User: What surface does the binder cover on this target, a site-specific integrase from Streptomyces?

Target sequence: MWHAFIFRGPRRGEMCALSWPEVSLTGSWFRISAQIVEIAYRQYDEAPKQDSVRTVTLDSQTNTLWARWRVTQASEHEQWSGERAWVESNRVWTHEDGEPLHPDWISRRFNRLVELSGLPPIRLHDTRHLSATLALLGKADIKVVQERLGHSSRQITSDTYTSVLPQLMTAEAESTIAVVPRSRKQDPGQGEPSKLEDQGDAPESGPDVDDDGPDEGIRAAA

Starting minibinder: GEEEIIAILRIAARIAAESGDRLLYKILVLVVIQAIEDFLDDNPDDDDDDRDRRRRRRFRRRR

Predicted complex (target, then binder):
């Protein structure tokens, strides 16, 4: 469960509402089509926030973890059905007796894990920003990230892109220069390394900063 | 072991917190949390939430 929050970035209520018919472990995806919302300690099924019905791809590691969880849940179902105590819901995320996880329980469990870490607390909601940050640092297309997080995530995606832009600038610079041959010898044949012609294509200008384009306006007489 | 990995990751996260790198800190906290959950999955006797949930479940069944 936590692995998916970190790397796929669903909302707490979206994970609580997820049912097995909406998951394909063989296709490596799950569909977000509903969320659990708590109002005055009552729980309601609602559409995802701001019409964000979407399909999310599972990476191979998350898929493996979910497959293992399904096996564990099936074992728990067998144990609890023998005592007529299993709660039937078809939900992916349940307690050992089949009771669906509540959004408050997810938040309390997260906070307990943070406490056990001995580290200053972070919020579960921060996982959506972090999953976007990780994706962008991994060179994912911003539109792909936005689609994964849902259409209402435009501000989160934009804010995340701005915050990681400095780290991406170095990678972009190296990628740009990599498409242009740098160590090129004009020797068409392997057998003639002694070309003495001074083509002058030594890429030479030292690592000086190209400080300035011409600042002049385009008042060209063209 | 898992406990040694958790300890190393906690140290890295504290260093990130002290350096003021908030993004790196948040990433490392989440890595530590996942490692702790993996440890609790492998060592269920150390998971106190299971005891509290069983107590609440028993009261829930009587409603």
């Amino acid at each position: 469960m936590w692995h998916a929050f970190i790397f796929r970035g669903p909302r707490r209520g979206e994970m609580c509402a997820l049912s097995w018919p909406e998951v394909s472990l063989t296709g490596s995806w799950f569909r977000i089509s509903a969320q659990i919302v708590e109002i005055a300690y009552r729980q309601y099924d609602e559409a995802p926030k701001q019409d964000s019905v979407r399909t999310v791809t599972l990476d191979s590691q998350t898929n493996t973890l979910w497959a293992r969880w399904r096996v564990t849940q099936a074992s728990e179902h067998e144990q609890w059905s023998g005592e007529r105590a299993w709660v039937e819901s078809n939900r992916v995320w349940t307690h050992e007796d089949g009771e669906p996880l509540h959004p408050d329980w997810i938040s309390r469990r997260f906070n307990r894990l943070v406490e056990l870490s001995g580290l200053p607390p972070i919020r579960l909601h921060d996982t959506r920003h972090l999953s976007a940050t990780l994706a962008l640092l991994g060179k994912a297309d911003i539109k792909v990230v936005q689609e994964r997080l849902g259409h209402s995530s435009r501000q989160i995606t934009s804010d995340t892109y701005t915050s990681v832009l400095p780290q991406l600038m170095t990678a972009e610079a190296e990628s740009t220069i990599a498409v242009v041959p740098r160590s090129r010898k004009q020797d068409p044949g392997q057998g003639e390394p002694s070309k003495l012609e001074d083509q002058g294509d030594a890429p030479e200008s030292g690592p000086d900063v190209d400080d300035d384009g011409p600042d002049e306006g385009i008042r060209a007489a063209a | 072991g898992e406990e040694e990995i958790i300890a190393i990751l906690r140290i890295a996260a504290r260093i990130a917190a002290e350096s003021g790198d908030r993004l790196l800190y948040k990433i490392l906290v989440l890595v530590v949390i996942q490692a702790i959950e993996d440890f609790l999955d492998d060592n269920p006797d150390d998971d106190d939430d299971d005891r509290d949930r069983r107590r609440r479940r028993r009261f829930r069944r009587r409603r």

Reply: It covers a largely hydrophobic, helical patch that includes target W2, I6, F110, L113 and L130, plus the loop from G118 to I122. The binder's second helix lies across it. All structures and changes in binding here come from computation, not experiment. Each trial is compared with the working design, the best so far, which only an improvement replaces.

User: Binder V32, in the second helix, rests against target S117 and L119. What does V32P do?

Reply: It is predicted to weaken binding greatly, and no reliable pose emerges. Proline lacks the backbone NH that a helix needs, so it probably distorts this one.

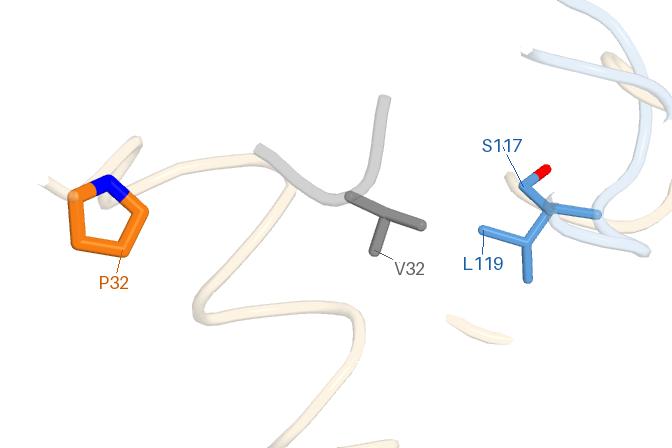
V32P overlaid on the earlier pose near target S117 and L119, with the old side chain gray, the new one orange and target residues blue. The close-ups each come from a single predicted structure, whose polar contacts are dashed; the description keeps to bonds found in a majority of the models.

User: On the same helix, L30 nestles among target I6, F110, I122, T127 and L130. How does L30Y fare?

Reply: The variant is predicted to bind far worse, with no trustworthy placement. A large ring with a polar tip may suit this hydrophobic pocket poorly.

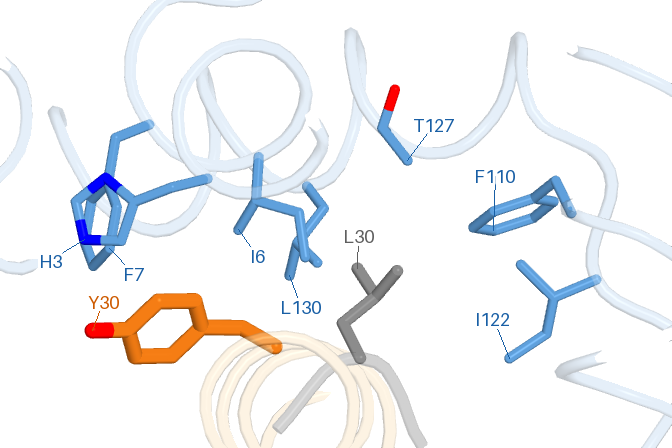
L30Y among target residues including I6, F110 and L130.

User: Q34, a turn further along, lies against target W2. What about Q34W?

Reply: It is computed to be unfavorable, and the pose becomes uncertain. Tryptophan may be hard to accommodate beside the target's N-terminus.

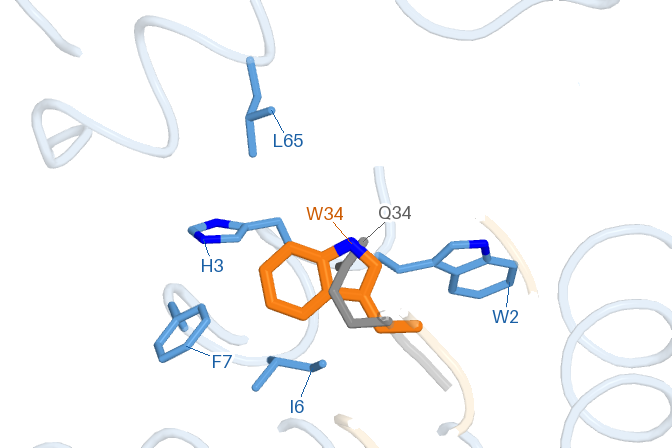
Q34W near target W2, H3 and I6.

User: E37, on that helix too, hydrogen-bonds to target W2, contacts L113 and forms a salt bridge with R109. And E37A?

Reply: Predicted binding is about the same. Alanine keeps only the L113 contact, so the polar interactions seem dispensable, and E37 stays.

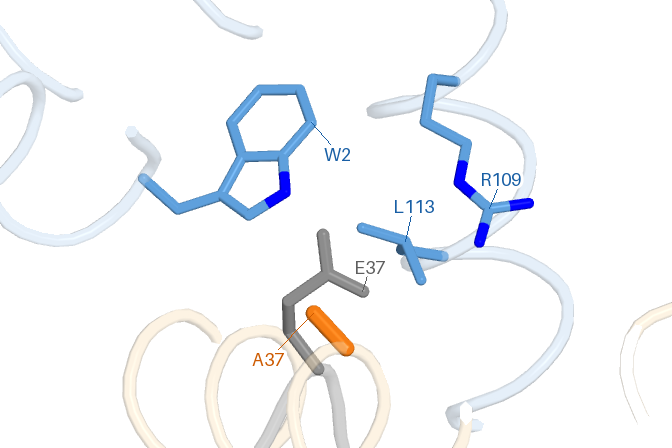
E37A beside target W2, R109 and L113.

User: F39, in the second helix, makes no consistent target contact. What happens with F39Y?

Reply: It is predicted to strengthen binding and enters the working design. Tyrosine makes no lasting contact either. Binder I33 gains target W2 while a few other contacts disappear, which does not clearly explain the result.

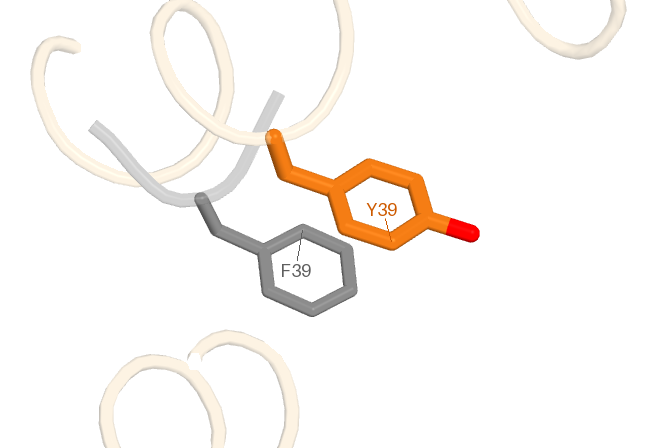
F39Y, with no target residue close enough to draw.

User: R57, in the third helix, currently has no steady partner on the target. Does R57E matter?

Reply: The charge reversal leaves predicted binding essentially unchanged. Glutamate also finds no partner, and arginine stays.

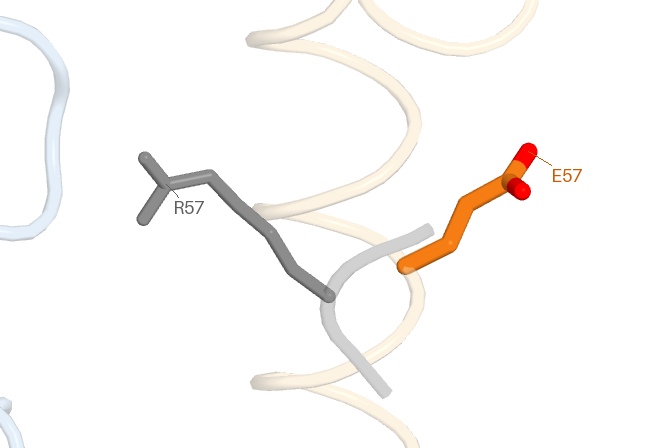
R57E, with the old binder overlaid on the new pose and no target residue near enough to show.

User: Back to L30, in its pocket of target I6, F110, I122, T127 and L130. What does L30I do?

Reply: It is predicted to boost binding and is carried forward. The pose shifts, and isoleucine keeps I6, F110 and I122 while trading T127 and L130 for W2. Branching nearer the backbone may fit the W2 side of the pocket better.

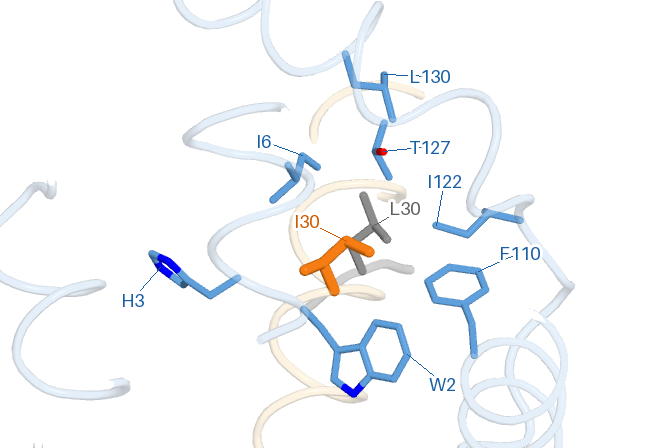
L30I surrounded by target residues including W2, I6, F110 and I122.

User: Q34 now lies against target W2 and hydrogen-bonds to the backbone of W2 and H3. What about Q34H?

Reply: The computed effect is strongly unfavorable. Histidine only grazes those residues, the binder shifts, and its I30 loses W2. A rigid ring probably cannot reach the backbone as flexible glutamine does.

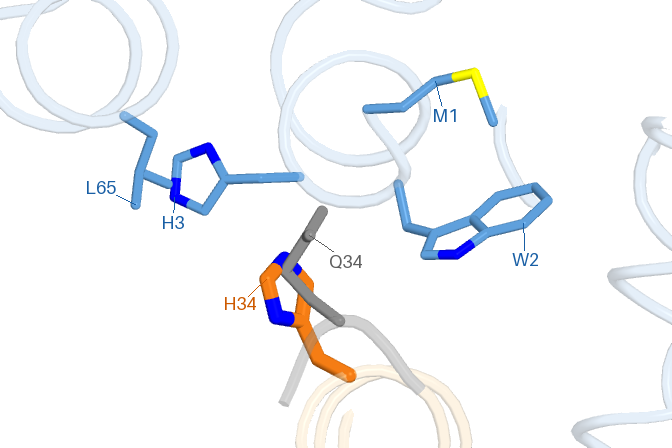
Q34H beside target M1, W2 and H3.

User: L23, early in the second helix, contacts target L134. How does L23I compare?

Reply: It is predicted to bind about as well. Isoleucine touches T133 instead, apparently an even trade, so leucine remains.

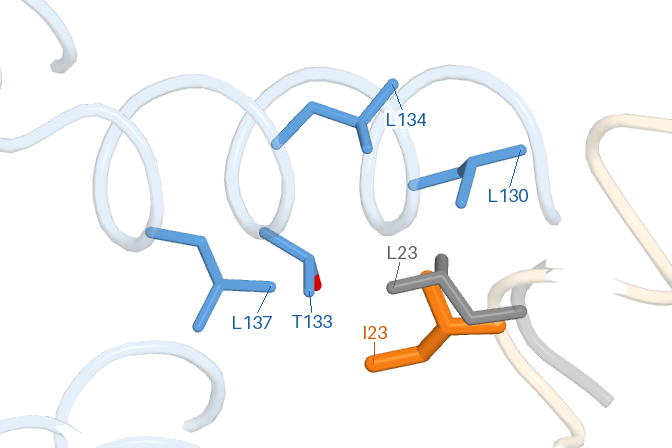
L23I near target L130, T133, L134 and L137.

User: I11 and A17, in the first helix, both lack stable target contacts. What do I11R and A17Y do together?

Reply: The pair is predicted to strengthen binding, and both join the working design. R11 makes no steady contact, Y17 settles against target P120, and binder Y25 gains L119. Aromatic rings pack well on proline, a plausible explanation, but neither substitution is tried alone.

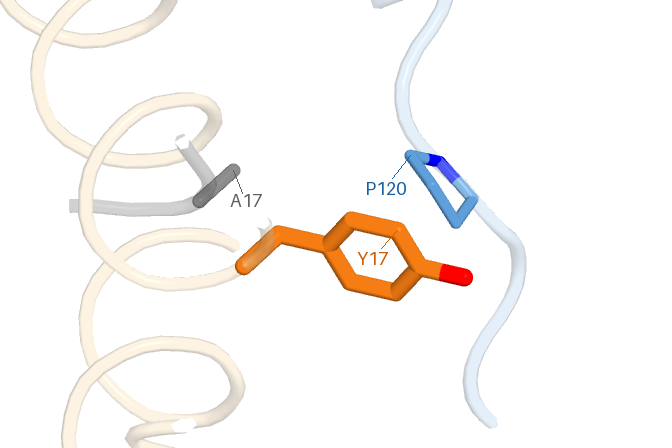
A17Y next to target P120.

User: R10, in the first helix, hydrogen-bonds to the backbone of target S117 and touches L119. Q34 contacts W2 and bonds to its backbone. What about R10K with Q34E?

Reply: Predicted binding hardly moves, and neither is kept. K10 retains the S117 bond, while E34 touches W2 and H3 and bonds to the H3 backbone. Each seems to fill much the same role as before.

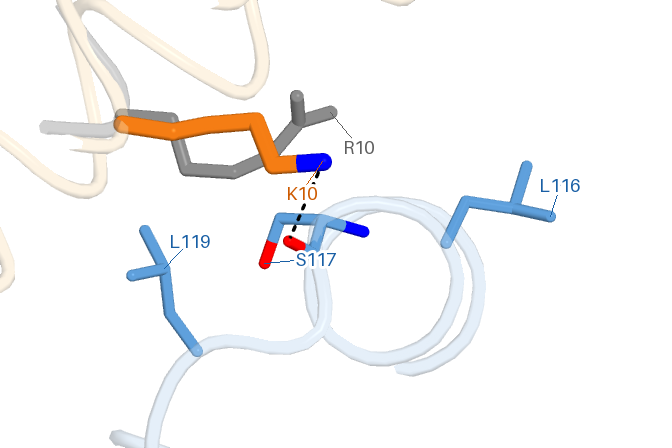
R10K beside target L116, S117 and L119.

User: E37 still engages target W2, L113 and R109. What does E37D change?

Reply: It is computed to be neutral. The shorter aspartate keeps all three partners, and the working design stands.

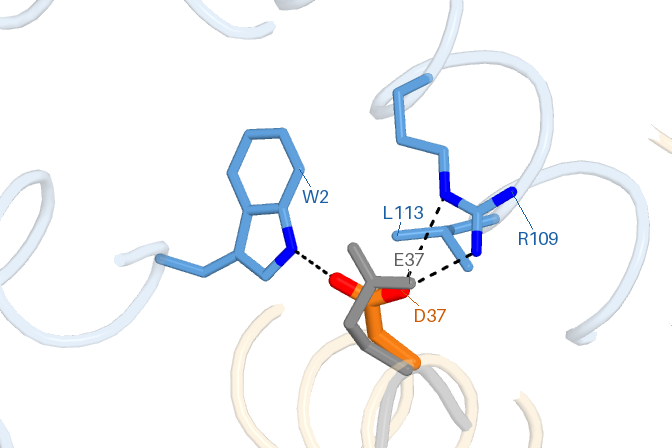
E37D with target W2, R109 and L113.

User: And Q34E alone, replacing the glutamine bonded to the target's W2 backbone?

Reply: There is no appreciable predicted change. Glutamate again lies against W2 and H3 and bonds to the H3 backbone. Its glutamine-like shape may be why it is tolerated where rings are not. Q34 stays.

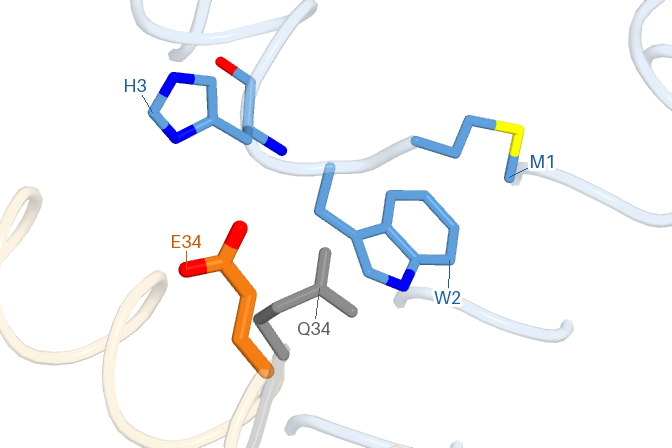
Q34E near target M1, W2 and H3.

User: K26, in the second helix, lies across target I122 and L130. How does K26R fare?

Reply: The two are predicted to bind similarly, so lysine stays. Arginine keeps only L130, the pose shifts, and the third helix exchanges several contacts, perhaps with offsetting effects.

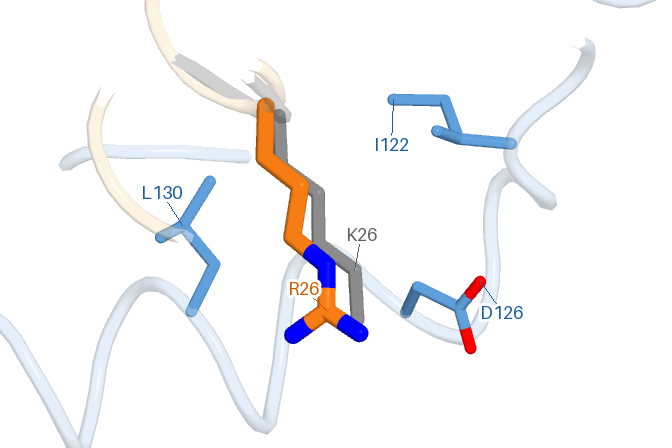
K26R near target I122, D126 and L130.

User: R61, in the binder's tail, touches target Q79 and W80. What about R61L?

Reply: Computed binding stays level, and leucine is not adopted. It merely brushes target A85, suggesting that this tail contact adds little.

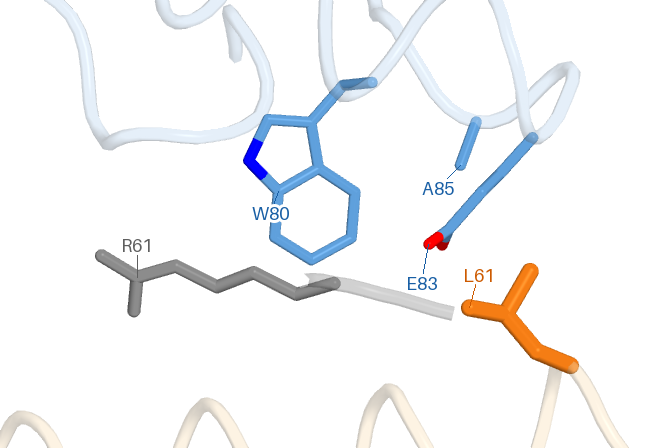
R61L near target W80, E83 and A85, with the old binder overlaid on the new pose.

User: I30 contacts target W2, I6 and F110, while L40, further along the helix, skims R109, L113 and L116. What do I30Y and L40V do?

Reply: Together they are predicted to diminish binding. The pose shifts as Y30 loses W2, reaches T127 and hydrogen-bonds to the L124 backbone, while V40 has no steady contact. The earlier tyrosine result casts suspicion on Y30, but this trial cannot separate the two.

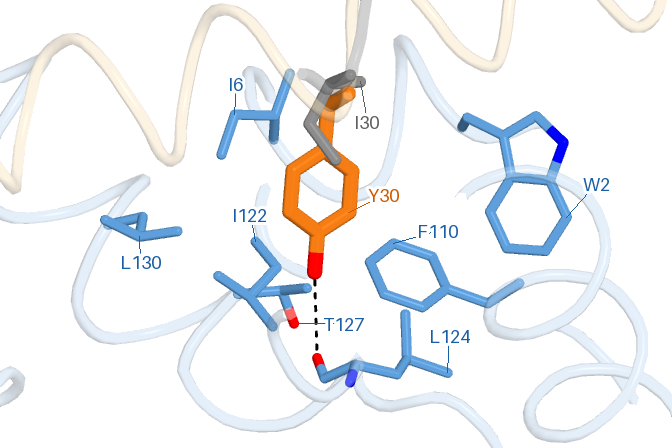
I30Y among target residues including W2, I6, F110, L124 and T127.

User: I33, midway along the second helix, contacts target W2, F110, L113 and V114. And I33L?

Reply: Predicted binding is much the same, so isoleucine remains. Leucine loses W2 but keeps the other three, which apparently suffices.

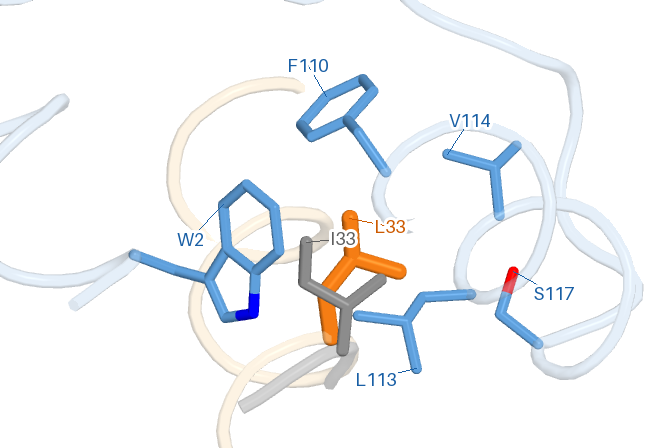
I33L beside target W2, F110, L113 and V114.

User: Which design comes out best, and what does this target want?

Reply: The best carries I11R, A17Y, L30I and F39Y. It has a confidently modelled interface and is predicted to bind far better than the start.

Final sequence: GEEEIIAILRRAARIAYESGDRLLYKILVIVVIQAIEDYLDDNPDDDDDDRDRRRRRRFRRRR

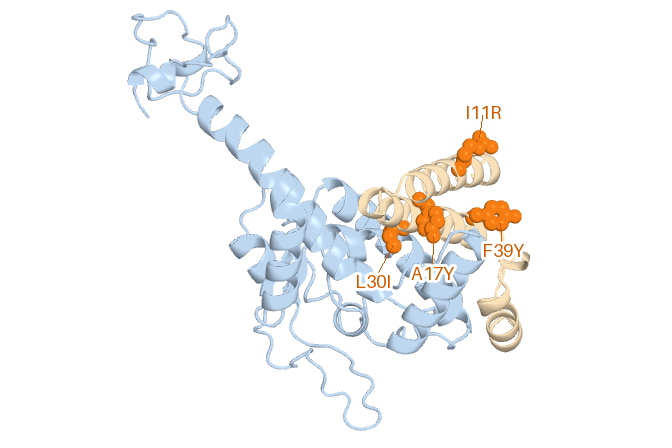
The final complex, with the target pale blue, the binder pale orange and side chains that differ from the start as orange spheres.

The predictions favor an unbroken second helix presenting branched aliphatic side chains to target W2, I6, F110 and L113: isoleucine at binder position 30, and isoleucine or leucine at 33. Position 34 suits glutamine or glutamate, which can hydrogen-bond to the target's N-terminal backbone.

Binder R10 and R14 bond to the backbone of the target's S117 and G118, while Y17 and Y25 cover P120, though Y17 is favored only as a pair with R11. Tyrosine is preferred at 39 for unclear reasons. The charges at 37, 57 and 61 appear to matter little, and conservative changes at 23 and 26 are tolerated. The predictions argue against proline at 32, tyrosine at 30, and histidine or tryptophan at 34.